The target is a helix-turn-helix domain-containing protein from Clostridium perfringens: MDGYTYVRHDIIRNGNINTDAKFVYLNLAYLDGNENIKENQKKRLMELTNFSDKKIDKLLNDLIKIGYVQKCEYIKDSKKISYYDIKEEYKYHGEE

The starting design is a 64-residue minibinder: MLTKEESNKMEEFLLRKIKEAYENGASTEELRELFYLLFYFVENSEIEDDDDLIKIFFFPSFSN

Computed backbone of the complex, before any changes:
């Protein structure tokens, strides 16, 4: 019922990341671990943050530029679907 | 100027308030304000590498 996500402390501590971008990053991390909705990912981010489409695009690009996030694509029903993914080196890899 | 102990207590306090806010159906704006306060304290604290992870509680449904 309850959802959790783990985020690296150094990312939150990084003063070079825009505060709004940190908020988007946290919500992206939540979605990655708790909702597998890549097709509607940005819509969910807008719902979770109340940020506009344009603002979400800007903040995600900031996260890509810093190197925490990457843009990914796949094909569904002959259409290209884009989504954003946290780079593997920054994902939580807790003991199994 | 917070000590390491004071910073850890503030972080735990804010994470607890965020969890409580979710449980009580807080608006996205209210939640964002709590997160921004958390970010501020984490950015301005002296934190050694004792804990590389922050556990953040989220509700799966949209708030307000």
């Amino acid at each position: 019922m309850d959802g959790y996500t783990y985020v690296r402390h150094d990312i939150i501590r990084n003063g070079n990341i825009n505060t709004d971008a940190k908020f988007v990053y946290l919500n992206l991390a939540y979605l990655d671990g708790n909702e597998n909705i890549k097709e509607n990912q940005k819509k969910r981010l807008m719902e979770l943050t109340n940020f506009s489409d344009k603002k979400i695009d800007k903040l995600l690009n900031d996260l890509i530029k810093i190197g925490y996030v990457q843009k990914c694509e796949y094909i569904k029903d002959s259409k290209k679907i884009s989504y954003y993914d946290i780079k593997e080196e920054y994902k939580y890899h807790g003991e199994e | 100027m917070l000590t390491k102990e004071e910073s850890n207590k503030m972080e735990e306090f804010l994470l607890r308030k965020i969890k409580e806010a979710y449980e009580n159906g807080a608006s996205t704006e209210e939640l964002r304000e709590l997160f921004y306060l958390l970010f501020y304290f984490v950015e301005n604290s002296e934190i050694e590498d004792d804990d590389d992870l922050i556990k953040i509680f989220f509700f799966p449904s949209f708030s307000n």

The site has two parts. The binder's second helix lies across a largely helical surface that includes target I12, K22, F23 and L26, reaching toward T49 and N50. Its C-terminal segment pairs, backbone to backbone, along target G3 to H9. All structures are computed, and each outcome reflects a prediction model's assessment of the interface, not a measurement. Each design is made from, and compared with, the current lead, initially the starting sequence.

Design 1 makes F39Q in the second helix, where the phenylalanine sits among target I12, T19, K22, F23 and L26. Predicted affinity falls. Glutamine reaches only target I12 and K22, suggesting that a polar side chain substitutes poorly for a ring in this mostly nonpolar pocket.

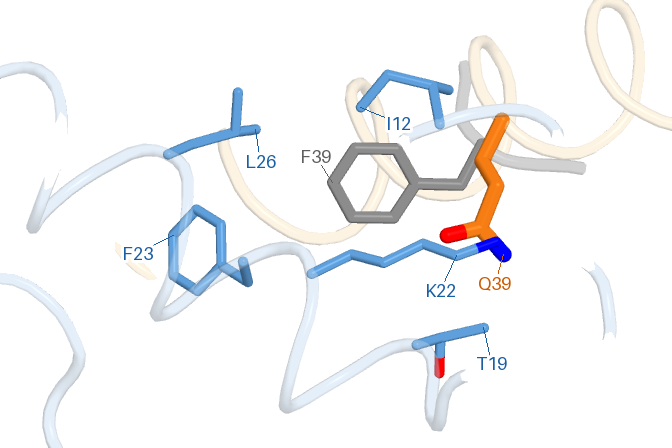
F39Q, with the old side chain gray, the new one orange, and target I12, T19, K22, F23 and L26 blue. Throughout, dashed lines are the polar contacts of just the one model drawn; the text goes by what most predictions agree on, which may be fewer bonds.

Design 2 introduces the loop mutations E48P and S63P. Binder E48 grazes target R13, while S63 has no consistent partner. The calculation strongly disfavors the pair. The binder can no longer be placed reliably, so contacts offer no explanation, although proline may restrict a backbone shape it needs.

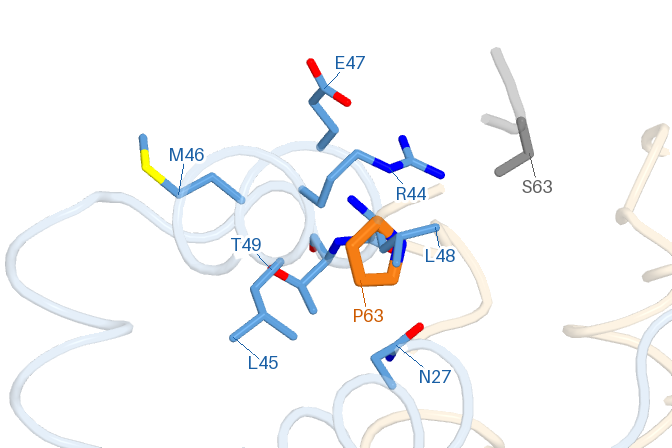
S63P, overlaid on the earlier pose, with target N27 and R44 through T49.

Design 3 combines I56Y and F62P. In the binder's strand, I56 pairs with the backbone of target T5 and touches L26; F62 makes no lasting contact. Predicted affinity is essentially unchanged, and neither mutation is kept. The pose shifts: Y56 meets target Y6 to R8 and Y90 to Y92, and P62 touches target Y30. Lost hydrogen bonds to target H9 may offset these gains.

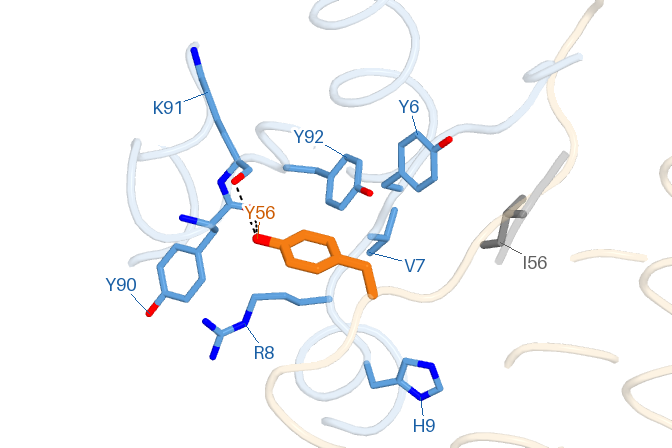
I56Y near target Y6 to H9 and Y90 to Y92, with the old binder overlaid on the new pose.

Design 4 joins I56Y to F35Y and F58K. Binder F35 rests on target F23 and L26; F58 pairs with target G3 and contacts T5, L26, N27 and Y30. The modelled interface improves, and this becomes the current lead. Y35 keeps the old partners, K58 lies against target Y4 and Y6, and Y56 again hydrogen-bonds to the backbone of target Y90 and K91. The strand pairing slides, so binder K55 replaces D52 opposite target H9, while binder V42 and S45 gain hydrogen bonds to target R13. Because design 3 shifts similarly without benefit, the gain may depend on the combination.

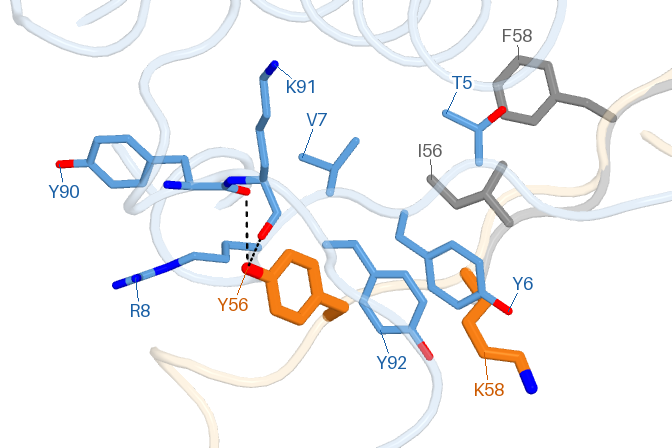
I56Y and F58K near target T5 to R8 and Y90 to Y92, with the old binder overlaid on the new pose.

Design 5 carries F39Y and S63M. Binder F39 now contacts target I12, K22 and F23, and S63 skims target M1 and Y30. Predicted affinity falls sharply. Y39 trades target F23 for T19, and M63 only brushes target G3. The pocket may accommodate a hydroxyl poorly, though that mutation is not isolated.

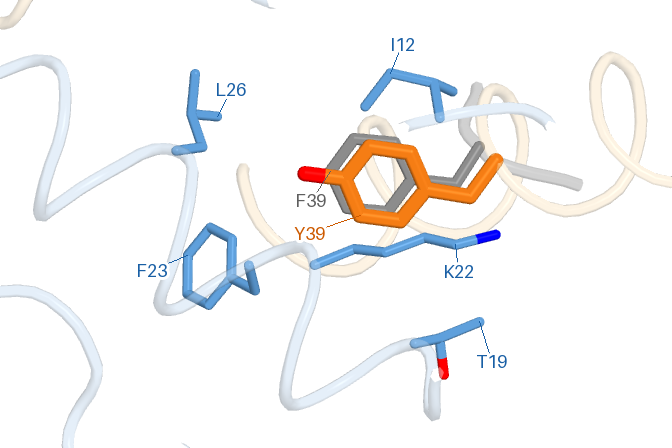
F39Y among target I12, T19, K22, F23 and L26.

Design 6 makes Y35R and S45A, replacing a ring on target F23 and L26 and a loop serine bonded to target R13. It is predicted to weaken binding. R35 scarcely reaches target F23 and L48, and A45 retains only the backbone bond to R13. Losing either the aromatic packing or the serine hydroxyl could be responsible.

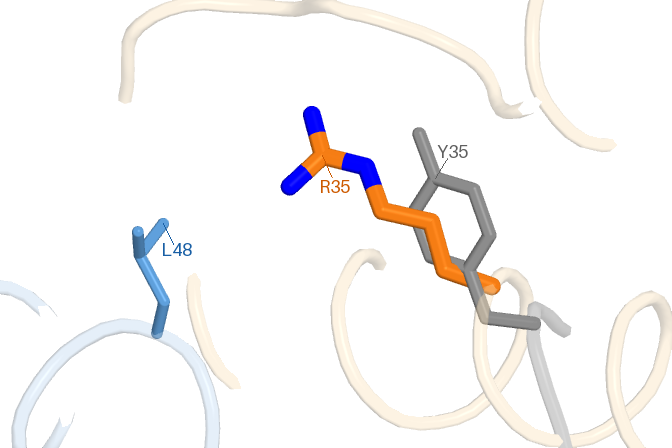
Y35R and target L48, with the old binder overlaid on the new pose.

Design 7 tests R32F alone. This helical arginine lies against target F23 and F51 and hydrogen-bonds to the backbone of target T49. The modelled interface deteriorates markedly. Phenylalanine keeps the aromatic neighbors but cannot donate the hydrogen bond, and nearby binder Y36 loses packing against target D20 and F23. Arginine probably suits this spot because it combines a nonpolar stem with a polar tip.

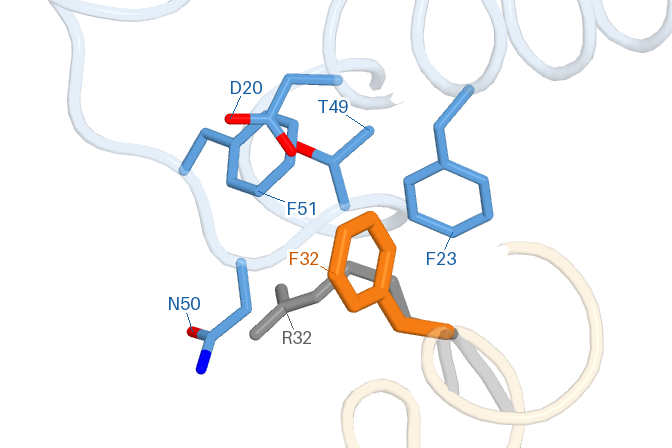
R32F beside target D20, F23, T49, N50 and F51.

Design 8 places F39L in the pocket lined by target I12, K22 and F23. The calculation disfavors it. Leucine touches only I12, which suggests that hydrophobicity is not enough and that a broad, flat ring is needed to span the pocket.

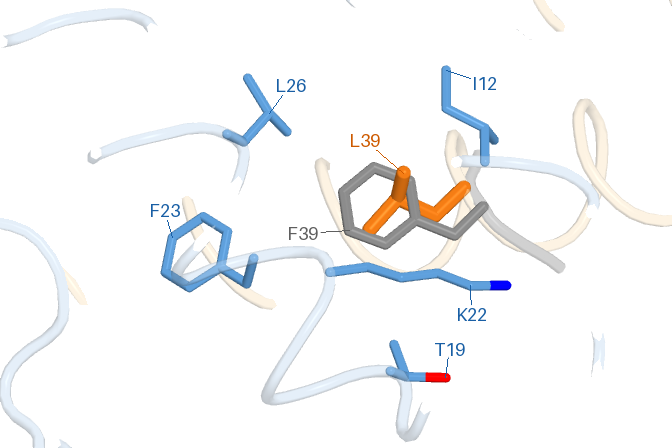
F39L with target I12, T19, K22, F23 and L26.

Design 9 pairs E43R with K55Y. Helical E43 forms a salt bridge with target K22 and touches R13 and G15; binder K55 pairs with the backbone of target H9. Predicted affinity falls. Y55 preserves that pairing and adds packing, but R43 brings positive charge close to target K22. Turning attraction into repulsion is the likelier cause.

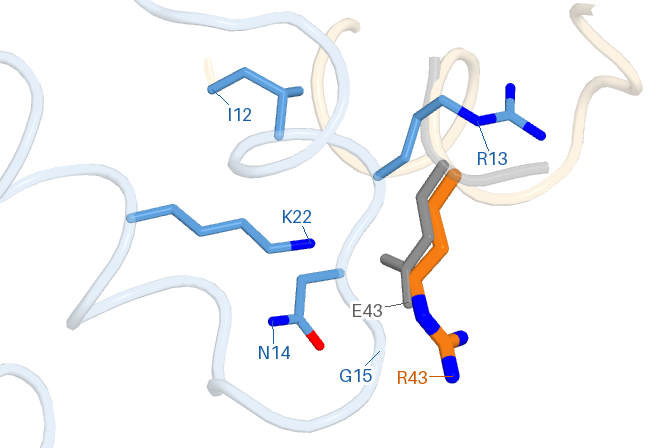
E43R near target I12 to G15 and K22.

Design 10 makes T28I near the start of the second helix, where threonine touches target T49 and N50. Predicted affinity rises, and the mutation enters the current lead. Isoleucine holds those contacts and also reaches target L48, so the benefit plausibly comes from covering more nonpolar surface at the edge of the site.

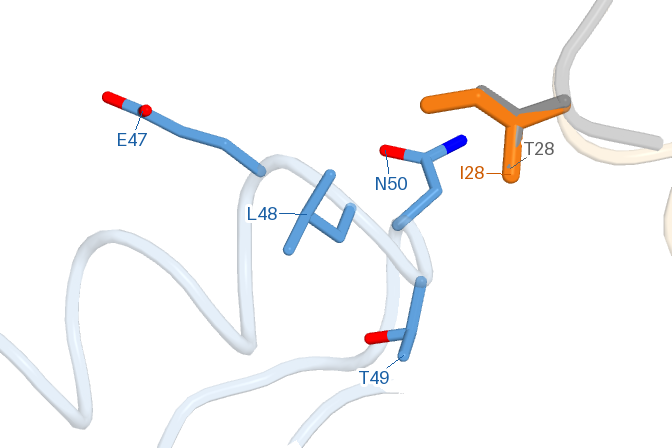
T28I beside target E47, L48, T49 and N50.

Design 11 combines D52N, F57N and K58G. Binder D52 grazes target H9, F57 pairs with target V7 while covering H9 and I12, and K58 lies on target Y4 and Y6. Binding is predicted to weaken greatly. The strand returns toward its starting alignment, with N52 bonded to target H9, G58 bonded to target G3, and N57 against target Y4. The removed strand side chains may help hold the newer alignment.

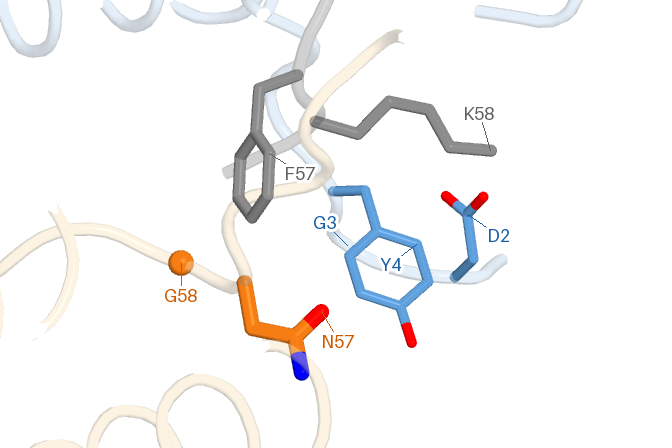
F57N and K58G near target D2, G3 and Y4, with the old binder overlaid on the new pose.

Design 12 brings D52E and F62P to loop positions that respectively brush target H9 and rest on target M1. The calculation favors it, and both mutations are carried forward. E52 remains marginal, whereas P62 settles against target Y30 and binder S61 gains a hydrogen bond to the backbone of target G3. Proline often stacks well on aromatic rings and may steady the tail, although it is not isolated here and also appears in the neutral design 3.

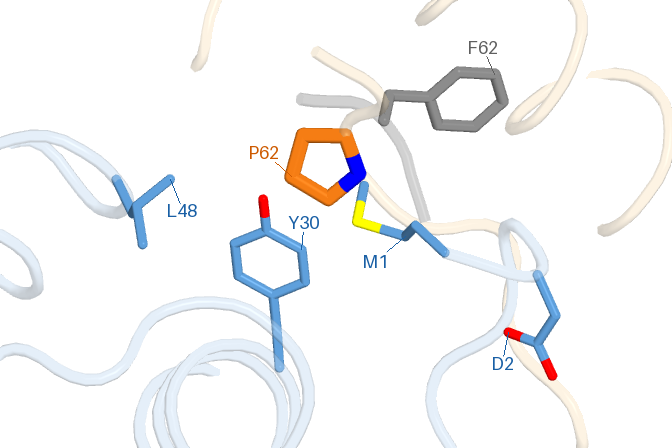
F62P with target M1, D2, Y30 and L48.

Design 13 makes Y35R, F39S and I47R. The two rings together cover target I12, K22, F23 and L26, and binder loop residue I47 touches target R13. Predicted affinity falls steeply. No dependable pose emerges. Stripping the helix of its central aromatic packing is a plausible cause, consistent with designs 1 and 6.

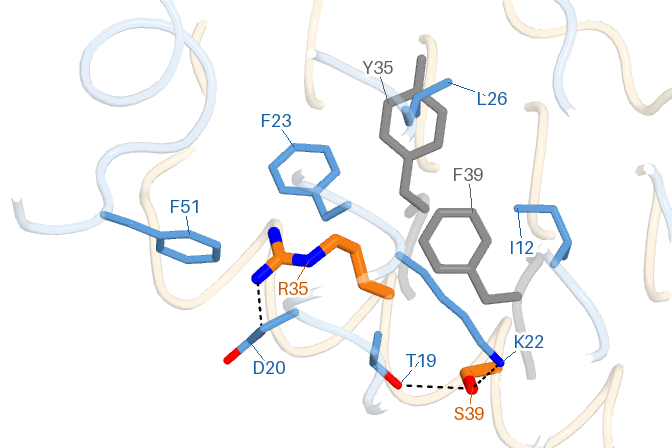
F39S and Y35R with target I12, K22, F23, L26 and their neighbors.

Design 14 groups F39L and E43R with L53D. Binder F39 fills its pocket, E43 bridges to target K22, and L53 both touches target D10 and pairs with its backbone. The modelled interface deteriorates severely. L39 loses target F23, R43 loses the salt bridge, and D53 disengages, perhaps repelled by the acidic D10. These penalties probably accumulate.

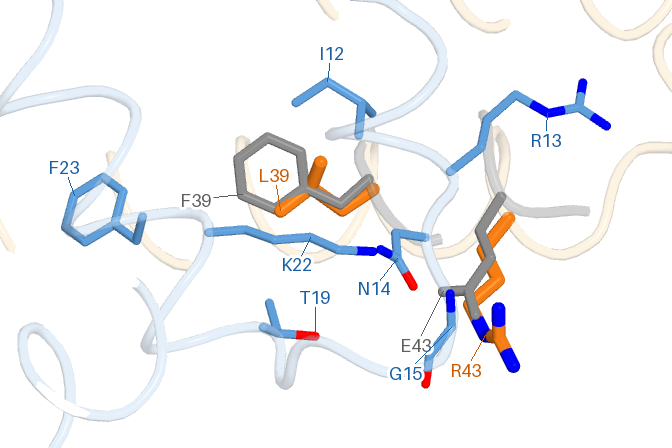
F39L and E43R near target I12 to G15, T19, K22 and F23.

Design 15 alters the strand with Y56F and K58D. Binder Y56 lies against target Y6 to R8 and Y90 to Y92, bonding to the latter segment's backbone; K58 contacts target Y4 and Y6. The calculation disfavors the change. The starting alignment reappears, with F56 paired to target T5 and D58 to target G3. Although D58 makes further hydrogen bonds, those from binder V42 and S45 to target R13 disappear. The tyrosine hydroxyl may help set the alignment, but design 11 suggests it cannot do so unaided.

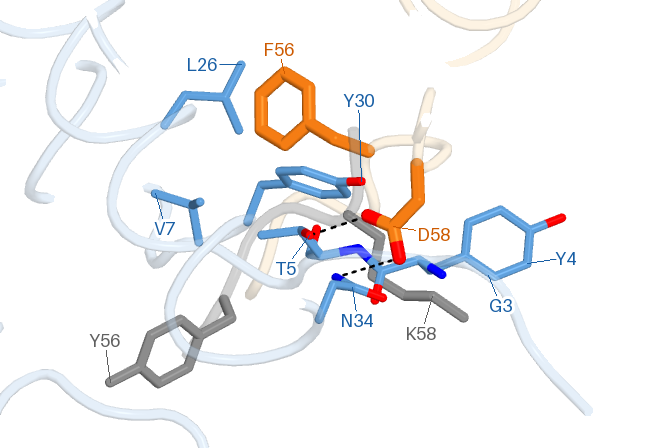
Y56F and K58D near target G3 to T5, V7, L26, Y30 and N34, with the old binder overlaid on the new pose.

Design 16 introduces I54D and S61F in loops. Binder I54 leans on target R8, while S61 hydrogen-bonds to target G3 and touches Y30. Predicted affinity falls substantially. D54 forms a salt bridge with target R8 but sits near the like-charged D10. F61 contacts target T5 and Y30, while binder F59 and P62 respectively lose their packing on those residues. Charge repulsion or crowding could outweigh the new contacts.

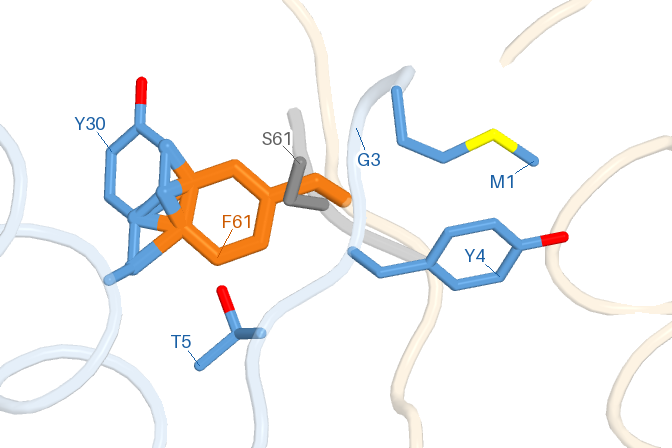
S61F beside target M1, G3, Y4, T5 and Y30.

Design 17 comprises I28Y, E46D and I54T. Binder I28 covers target L48 to N50, E46 skims target R13, and I54 contacts target R8. The calculation heavily disfavors it. Y28 gives up target L48 and bonds to the T49 backbone, D46 has no stable partner, and T54 stays on target R8. Reduced aliphatic packing may contribute, but these modest changes do not fully explain so large an effect.

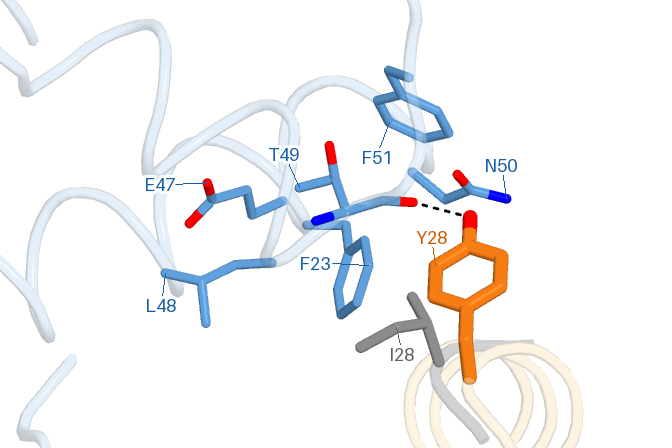
I28Y with target F23 and E47 through F51.

Design 18 makes R32V, S45L and Y56R, replacing side chains that hydrogen-bond to target T49, R13, and Y90 and K91, respectively. Binding is predicted to weaken drastically. The binder adopts a different pose, with V32 on target I12 and L26 and neither L45 nor R56 steadily engaged. Removing widely spaced anchors together probably undoes the previous arrangement.

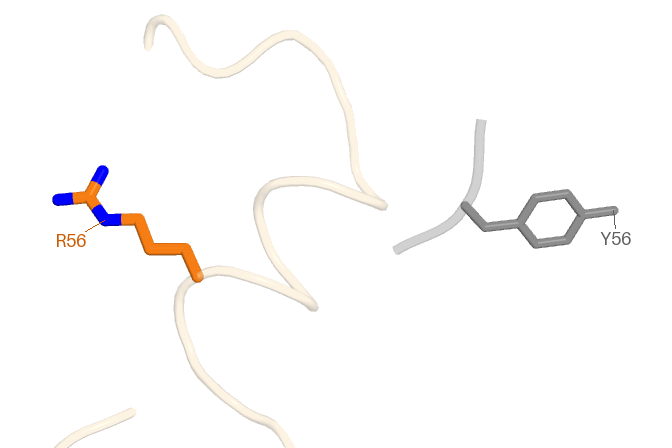
Y56R, with the old binder overlaid on the new pose and no target residue near enough to draw.

Design 19 places E29D and L38F in the second helix. Binder E29 hydrogen-bonds to target N50, and L38 has no persistent contact. The modelled interface improves, and both mutations are kept. D29 preserves the bond, and F38 just reaches target I12. Target R13 gains a salt bridge with binder E11 and packing from V42, while losing packing from binder E43 and the S45 side-chain bond. The benefit may be indirect, and it cannot be assigned to either mutation.

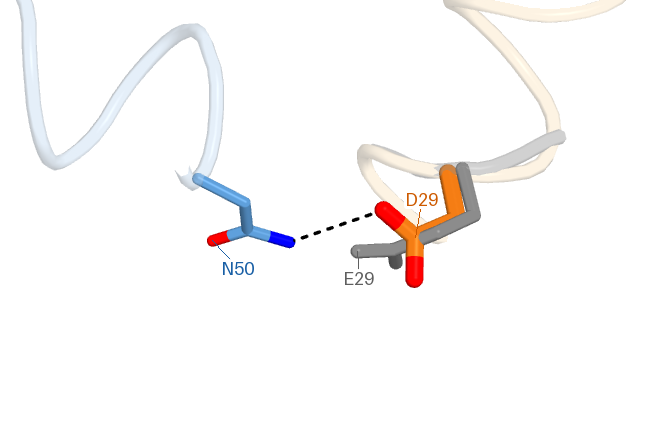
E29D beside target N50.

Design 19 is the best overall, and the calculation favors it strongly over the start, with a confidently predicted interface. It carries T28I, E29D, F35Y, L38F, D52E, I56Y, F58K and F62P: MLTKEESNKMEEFLLRKIKEAYENGASIDELRELYYLFFYFVENSEIEDDDELIKYFKFPSPSN

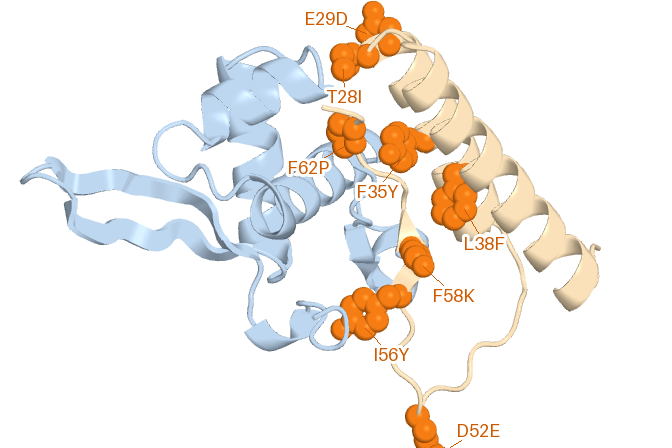
The final complex, with the target pale blue, the binder pale orange, and side chains that differ from the start as orange spheres.

The predictions favor a binder whose helix presents aromatic rings at positions 35, 36 and 39 to the surface around target F23. Position 39 prefers phenylalanine to either glutamine or leucine. Single mutations also support arginine at 32, which packs while bonding to the backbone of target T49, and isoleucine at 28, which reaches target L48. Evidence from combined mutations points to an acidic residue at 43, opposite target K22.

Along the target's strand, the favored arrangement pairs binder K55, F57 and F59 with target H9, V7 and T5. It places a tyrosine at 56 to bond to the backbone of target K91, a long side chain at 58 across target Y4 and Y6, isoleucine at 54 against target R8, and a compact serine and proline at 61 and 62 beside target Y30. These preferences are less certain because none is tested alone. The calculation argues against shrinking the central rings or making them polar, putting like charges near target K22 or D10, crowding the tail, and introducing prolines at 48 and 63 together. A new hydrogen bond or salt bridge does not ensure higher predicted affinity when established packing or strand alignment is lost along with it.